A binder at this site on Cas2, a CRISPR-associated endoribonuclease from Cyanophyceae, faces mixed chemistry: the target's strands place hydrophobic side chains among charged and polar ones, and covering one kind can mean burying the other. All structures and binding changes here are computed, not measured.

Target sequence: MLLYIVVYDIPCDKRRKKVSDLLEGYRQRVQYSVFESVLTASKYDELRKRLRKRVKSEEDSLRFYPISHHPPV

Starting nanobody, numbered sequentially like the target: EVQLVESGGGVVQPGGSLRLSCAASGSTVSGRVLAWYRQAPGKQRELVALITMSGRLESADSVKGRFTISRVNAKDTVYLQMNSLRPEDTALYYCYMLIVRGGILTDYWGQGTLVTVSS

Modelled complex:
């Protein structure tokens, strides 16, 4: 189990709502456009794939921050 | 300027207890990701225990049931209560804080406090 922080910036209201609704199923909004969730690696992979289907890569920003057992350098 | 200062490390016998403290200055601890990491000689630094932004507690399997992370917001201080200590818990213990503001993530580390478990 790891902590994942998801940060998004999505100008389109419809796509932003779809992303927000999906993330609320994974638990916790902590700030506007910021969610946190403690997930297994397999659940995280599923979430990442589902989120990518709901965004336009050329217009939207979707960033994932795993808080890992080994800190970044 | 944000600073984290650990204290409370020392030498203790197996089965003993220690409480580590981490004093934060330049930031509150409320609403942050807070954690303790450790680094044993010859090993990579590893997560020991964590408080999420929403206040959920998590710990590594190797310390579960023995170590407890906590915080006191009024003191801007993070604690690690370590019970039933074992020789393999010998390490340099680091305090960690992650601030998430306006979609920007900034992390801070303390200098570390040494814990030695030996008879």
């Amino acid at each position: 189990m790891l902590l994942y922080i998801v940060v998004y910036d999505i100008p389109c209201d419809k796509r932003r709502k779809k992303v927000s609704d999906l993330l609320e199923g994974y638990r916790q909004r902590v700030q506007y456009s910021v969610f946190e969730s403690v997930l297994t690696a397999s659940k995280y992979d599923e979430l990442r794939k589902r989120l990518r289907k709901r965004v336009k890569s050329e217009e939207d920003s979707l960033r994932f921050y795993p808080i890992s057992h080994h800190p970044p350098v | 300027e944000v600073q984290l200062v650990e204290s409370g490390g020392g030498v203790v016998q197996p089965g003993g207890s220690l409480r580590l403290s981490c004093a934060a200055s330049g930031s509150t601890v409320s609403g942050r990701v807070l954690a303790w990491y450790r680094q044993a000689p010859g090993k990579q630094r590893e997560l020991v225990a964590l408080i999420t932004m929403s206040g959920r507690l998590e710990s590594a399997d190797s310390v579960k049931g023995r170590f407890t992370i906590s915080r006191v917001n009024a003191k801007d201080t993070v604690y690690l209560q370590m019970n039933s200590l074992r020789p393999e818990d010998t390490a340099l213990y680091y305090c960690y804080m992650l601030i998430v503001r306006g979609g920007i993530l900034t992390d801070y580390w303390g200098q570390g406090t040494l814990v030695t478990v030996s008879s």

Each candidate carries one mutation of the template, the best binder so far.

## Candidate 1: M53Y

Is M53Y, in CDR2, worth pursuing for binding?

Result: No, predicted binding is far worse. M53 rests against target V30 and Q31, its backbone hydrogen-bonding to E36. The variant cannot be placed reliably, perhaps because a rigid ring does not fit where flexible methionine does.

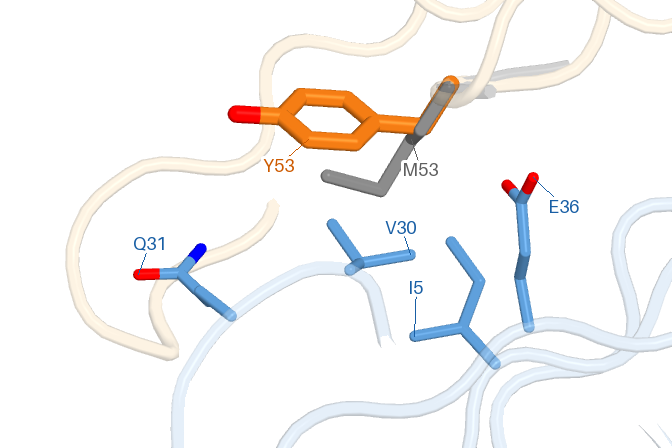
M53Y near target I5, V30, Q31 and E36, with the old side chain gray, the new one orange and target residues blue. In every panel, a dashed line is a polar contact in that particular model; the discussion ignores those that don't recur across predictions.

## Candidate 2: G102T

True or false: G102T, in CDR3, weakens binding.

Result: True, the model predicts weaker binding. G102 only grazes target Q31, and threonine leaves the binding mode uncertain. The loop may need glycine's backbone freedom.

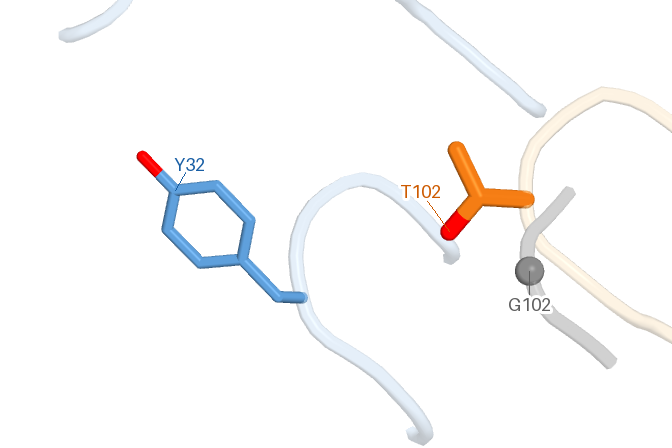
G102T beside target Y32.

## Candidate 3: L50R

Is L50R, in CDR2, likely to hurt the interaction?

Result: Yes, it is predicted to hurt badly. L50 meets target L3, a hydrophobic pairing. With arginine no dependable complex emerges, plausibly because burying a charge there is costly.

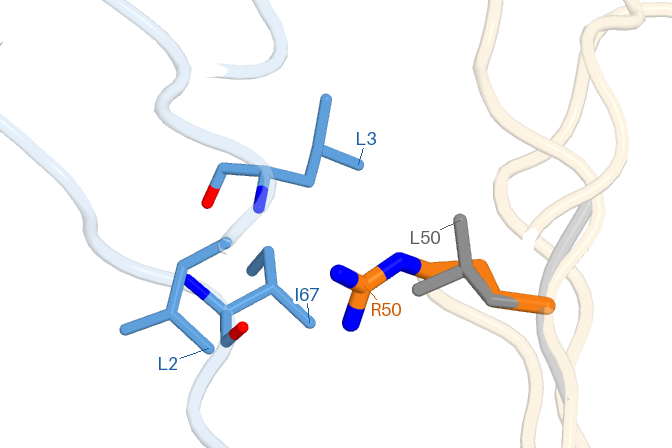
L50R laid onto the template's pose, near target L2, L3 and I67.

## Candidate 4: G103L

Does G103L, in CDR3, weaken or strengthen the grip?

Result: It strengthens the predicted grip. Glycine offers a backbone hydrogen bond to target R63; leucine trades this for contact with target V7, Y8 and D9, while binder G102 gains a backbone bond to target Q31. Covering more surface probably pays. This becomes the template.

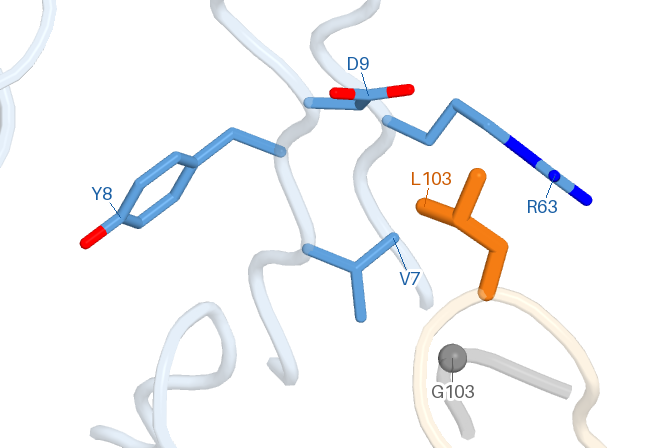
G103L with target V7, Y8, D9 and R63.

## Candidate 5: L103F

Where does L103F land relative to the template?

Result: Above it in predicted binding. Phenylalanine keeps leucine's partners and reaches target S61 and R63, although binder V100 loses touch with target V34. The broad ring seems to fill the patch more fully. F103 is carried forward.

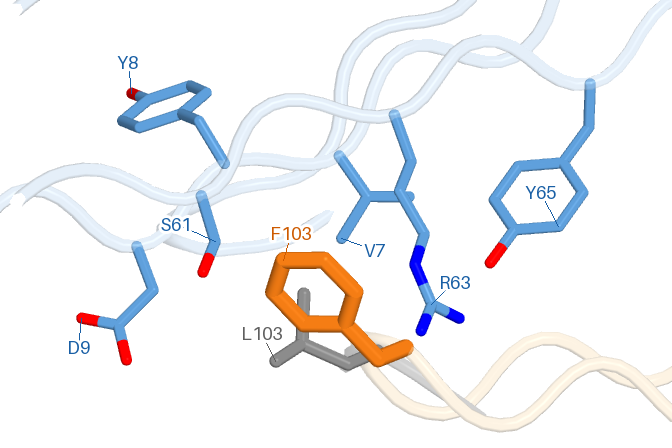
L103F with target V7, Y8, D9, S61, R63 and Y65.

## Candidate 6: V100N

Is V100N, in CDR3, worth pursuing?

Result: No, computed binding is much poorer. V100 hydrogen-bonds through its backbone to target Q31, and the variant has no trustworthy placement. Asparagine could make that same bond, so valine's branched, nonpolar shape may be what holds the loop.

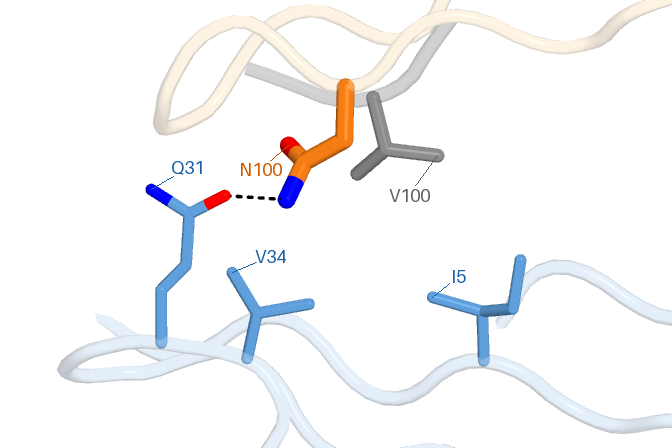
V100N near target I5, Q31 and V34.

## Candidate 7: G102D

True or false: G102D makes a weaker binder.

Result: True, far weaker in the model. The backbone bond to target Q31 survives, but binder F103 leaves target S61 and R63 for S33, and binder V100 regains target V34. Taken with G102T, this suggests that a side chain here disturbs the loop.

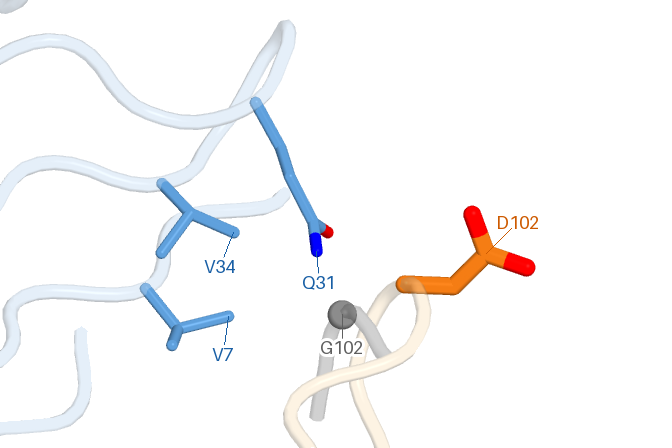
G102D near target V7, Q31 and V34.

## Candidate 8: E58M

Is E58M, in CDR2, likely to hurt the interaction?

Result: No, it is predicted to help. Glutamate lies against target V38; methionine keeps that contact and adds target L2. An uncharged chain probably suits these hydrophobic neighbors better. M58 joins F103 in the template.

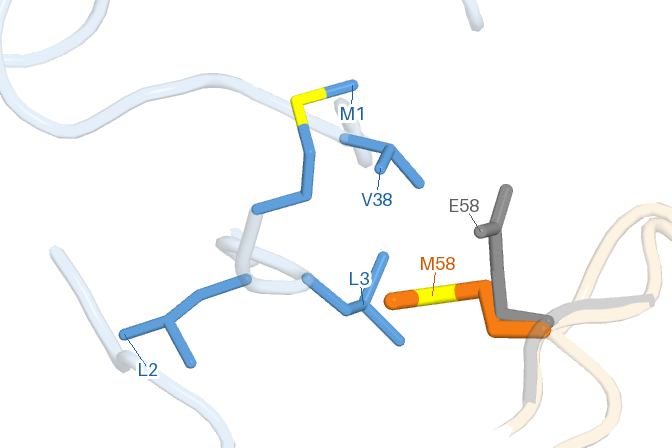
E58M with target M1, L2, L3 and V38.

## Candidate 9: R101K

Does R101K, in CDR3, loosen or tighten the grip?

Result: Neither, the predicted grip is essentially unchanged. Both positively charged residues merely brush target Q31. A backbone hydrogen bond from binder F103 to target Y65, present in this template, disappears at no evident cost. The template keeps R101.

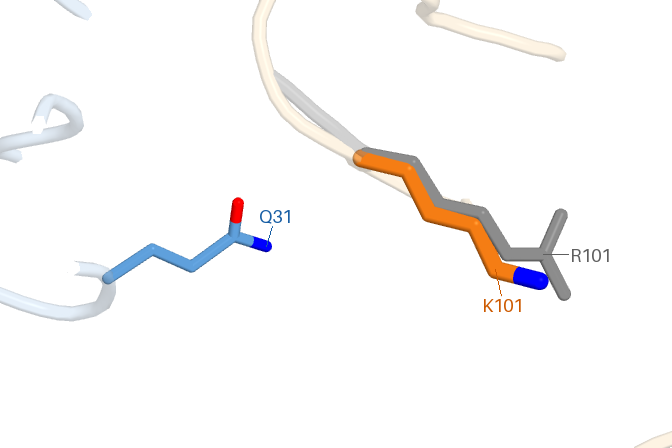
R101K beside target Q31.

## Candidate 10: F103G

Where does F103G land against the template?

Result: Below it in predicted binding. The ring's contacts shrink to a faint touch on target V7, and the backbone bonds from binder 103 to target Y65 and binder G102 to target Q31 vanish. Added contacts by binder M53 and V100 do not compensate, supporting the value of bulk at 103.

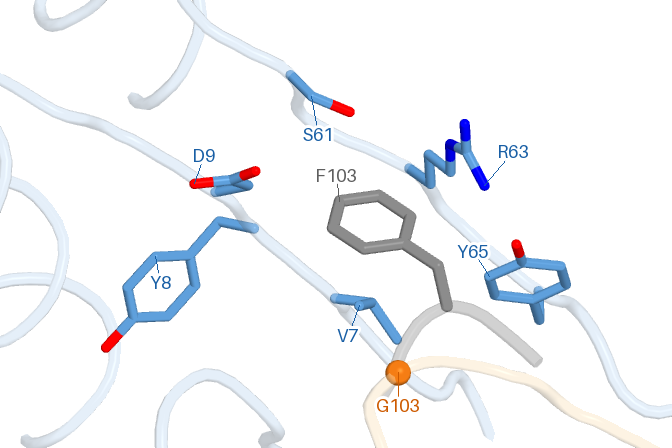
F103G with target V7, Y8, D9, S61, R63 and Y65.

## Candidate 11: L98A

Is L98A, in CDR3, worth pursuing?

Result: No, modelled binding falls sharply. L98 only skims target I5 and I67, and alanine makes no lasting contact. Binder M53 and S54 gain contacts, but V100 and G102 lose their bonds to target Q31, and binder M58 leaves target L2. Leucine may be bracing the loop.

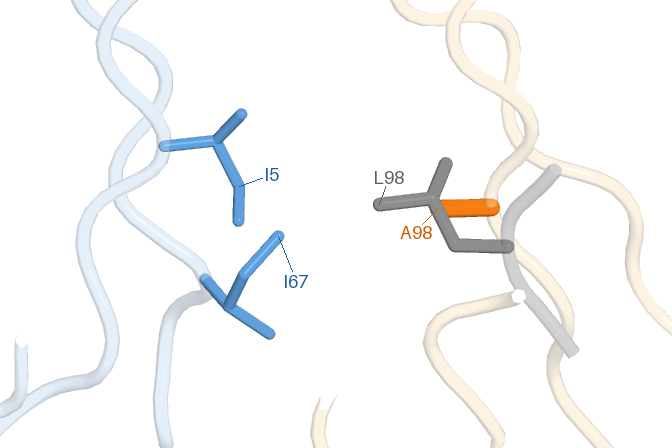
L98A near target I5 and I67.

## Candidate 12: L57I

True or false: L57I, in CDR2, weakens binding.

Result: False; predicted binding barely shifts. Neither isomer engages the target consistently, and binder F103's bond to target Y65 again lapses without apparent penalty. L57 stays.

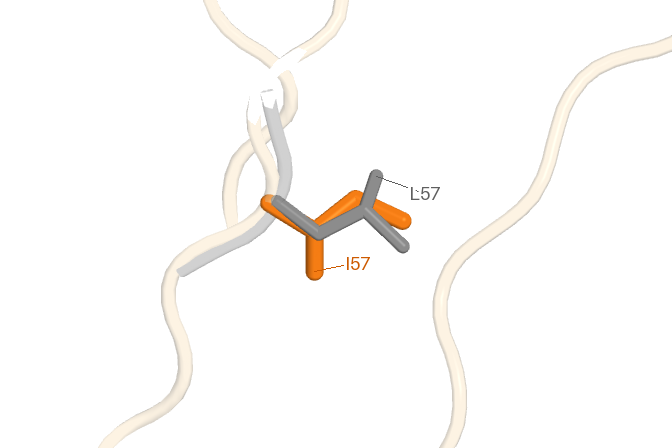
L57I, with no target residue close enough to draw.

## Candidate 13: L105D

Is L105D, in CDR3, likely to hurt the interaction?

Result: Yes, severely, according to the prediction. Like leucine, aspartate contacts target Y65, and it adds a salt bridge to target R63. Binder F103 also gains a backbone bond to that arginine, while binder M58 loses target L2. The new bonds probably cannot repay stripping water from a carboxylate and losing hydrophobic cover.

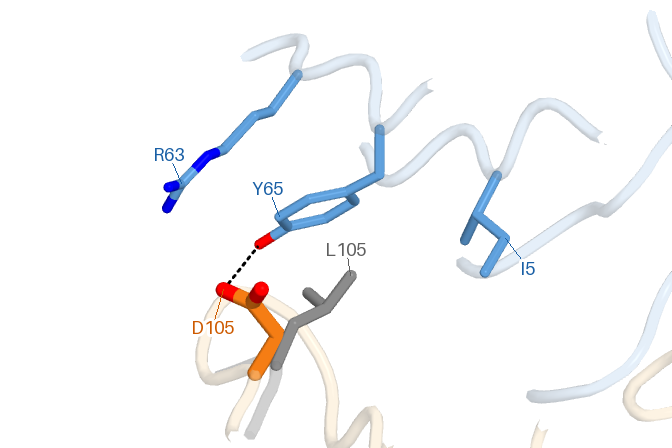
L105D with target I5, R63 and Y65.

## Candidate 14: T52Y

Does T52Y, in CDR2, weaken or strengthen the grip?

Result: It greatly weakens the predicted grip. T52 touches target L3 and hydrogen-bonds to E36. Tyrosine loses that bond but spreads across target L3, E36, S37 and V38, bonding to the V38 backbone. Framework contacts also rearrange, with binder Y37 leaving target S68 and P71, so the ring may push the whole nanobody askew.

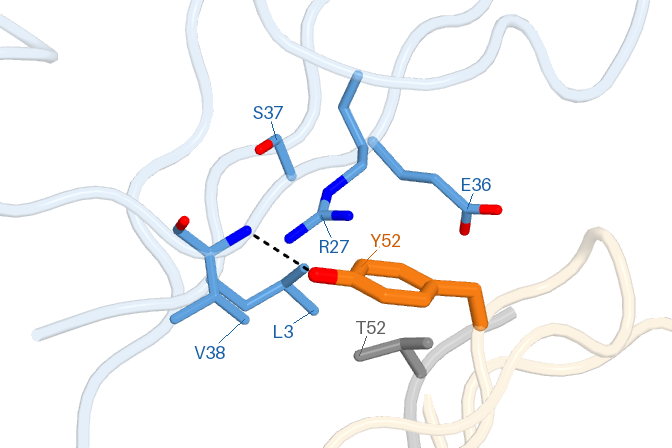
T52Y with target L3, R27, E36, S37 and V38.

## Candidate 15: S54L

Where does S54L, in CDR2, land against the template?

Result: Far below it in computed binding. Serine hydrogen-bonds to target E36 through both backbone and hydroxyl. Leucine keeps the backbone bond and contacts target Q28, V30 and E36, while CDR3 loses bonds from G102 and F103. The target's carboxylate likely needs the hydroxyl more than extra nonpolar cover.

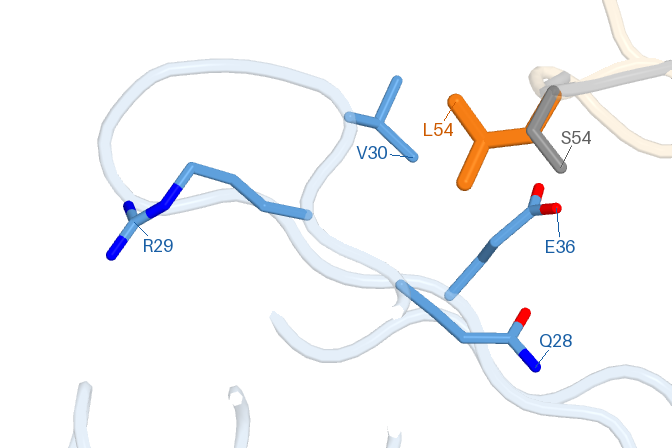
S54L with target Q28, R29, V30 and E36.

## Candidate 16: T52P

Is T52P worth pursuing?

Result: No, it is predicted to bind worse. Proline still touches target L3 but cannot donate a hydrogen bond to E36. Binder M53 gains contact with that glutamate, while binder R56 and M58 lose target V38 and L2, respectively. Both mutations at 52 forfeit threonine's bond, suggesting that it matters.

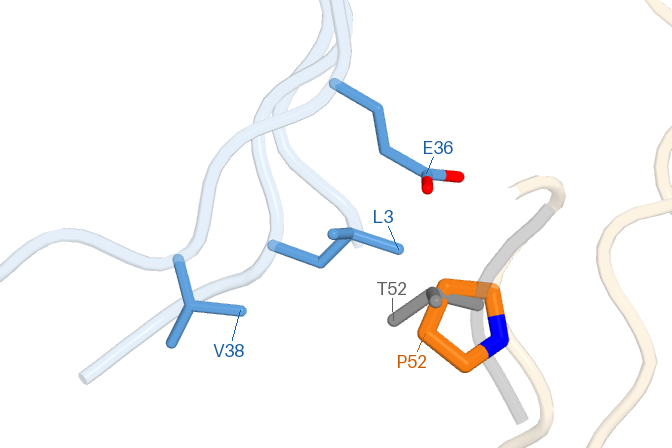
T52P with target L3, E36 and V38.

## What the predictions favor

The best design is candidate 8, E58M/G103F relative to the start. It has a confidently modelled interface and far better predicted binding.

Final sequence: EVQLVESGGGVVQPGGSLRLSCAASGSTVSGRVLAWYRQAPGKQRELVALITMSGRLMSADSVKGRFTISRVNAKDTVYLQMNSLRPEDTALYYCYMLIVRGFILTDYWGQGTLVTVSS

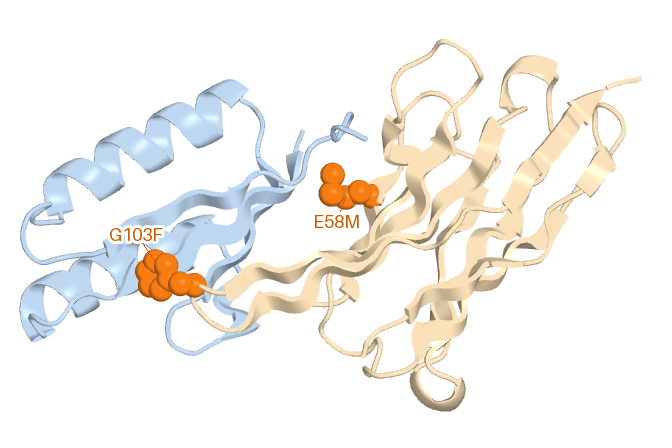
The final complex, with the target pale blue, the binder pale orange and the side chains at 58 and 103 as orange spheres.

The predictions favor hydrophobic cover around a preserved polar anchor. On the binder, position 103 wants a large nonpolar side chain, with phenylalanine the best tried, over target V7, Y8, D9, S61 and R63. Methionine suits 58 beside target L2 and V38, and leucine suits 50 and 105 against target L3 and Y65. The anchor is target E36, held by the small hydroxyl side chains of binder T52 and S54.

Binder M53, L98, V100 and G102 are best retained, probably for fit and loop shape, while 57 and 101 tolerate the conservative swaps tried. Framework contacts with target S68 to P71 complete the interface but are not tested directly. The computed outcomes argue against charge at 50 or 105, tyrosine at 52 or 53, and a side chain at 102, even where a mutation adds contacts or a salt bridge.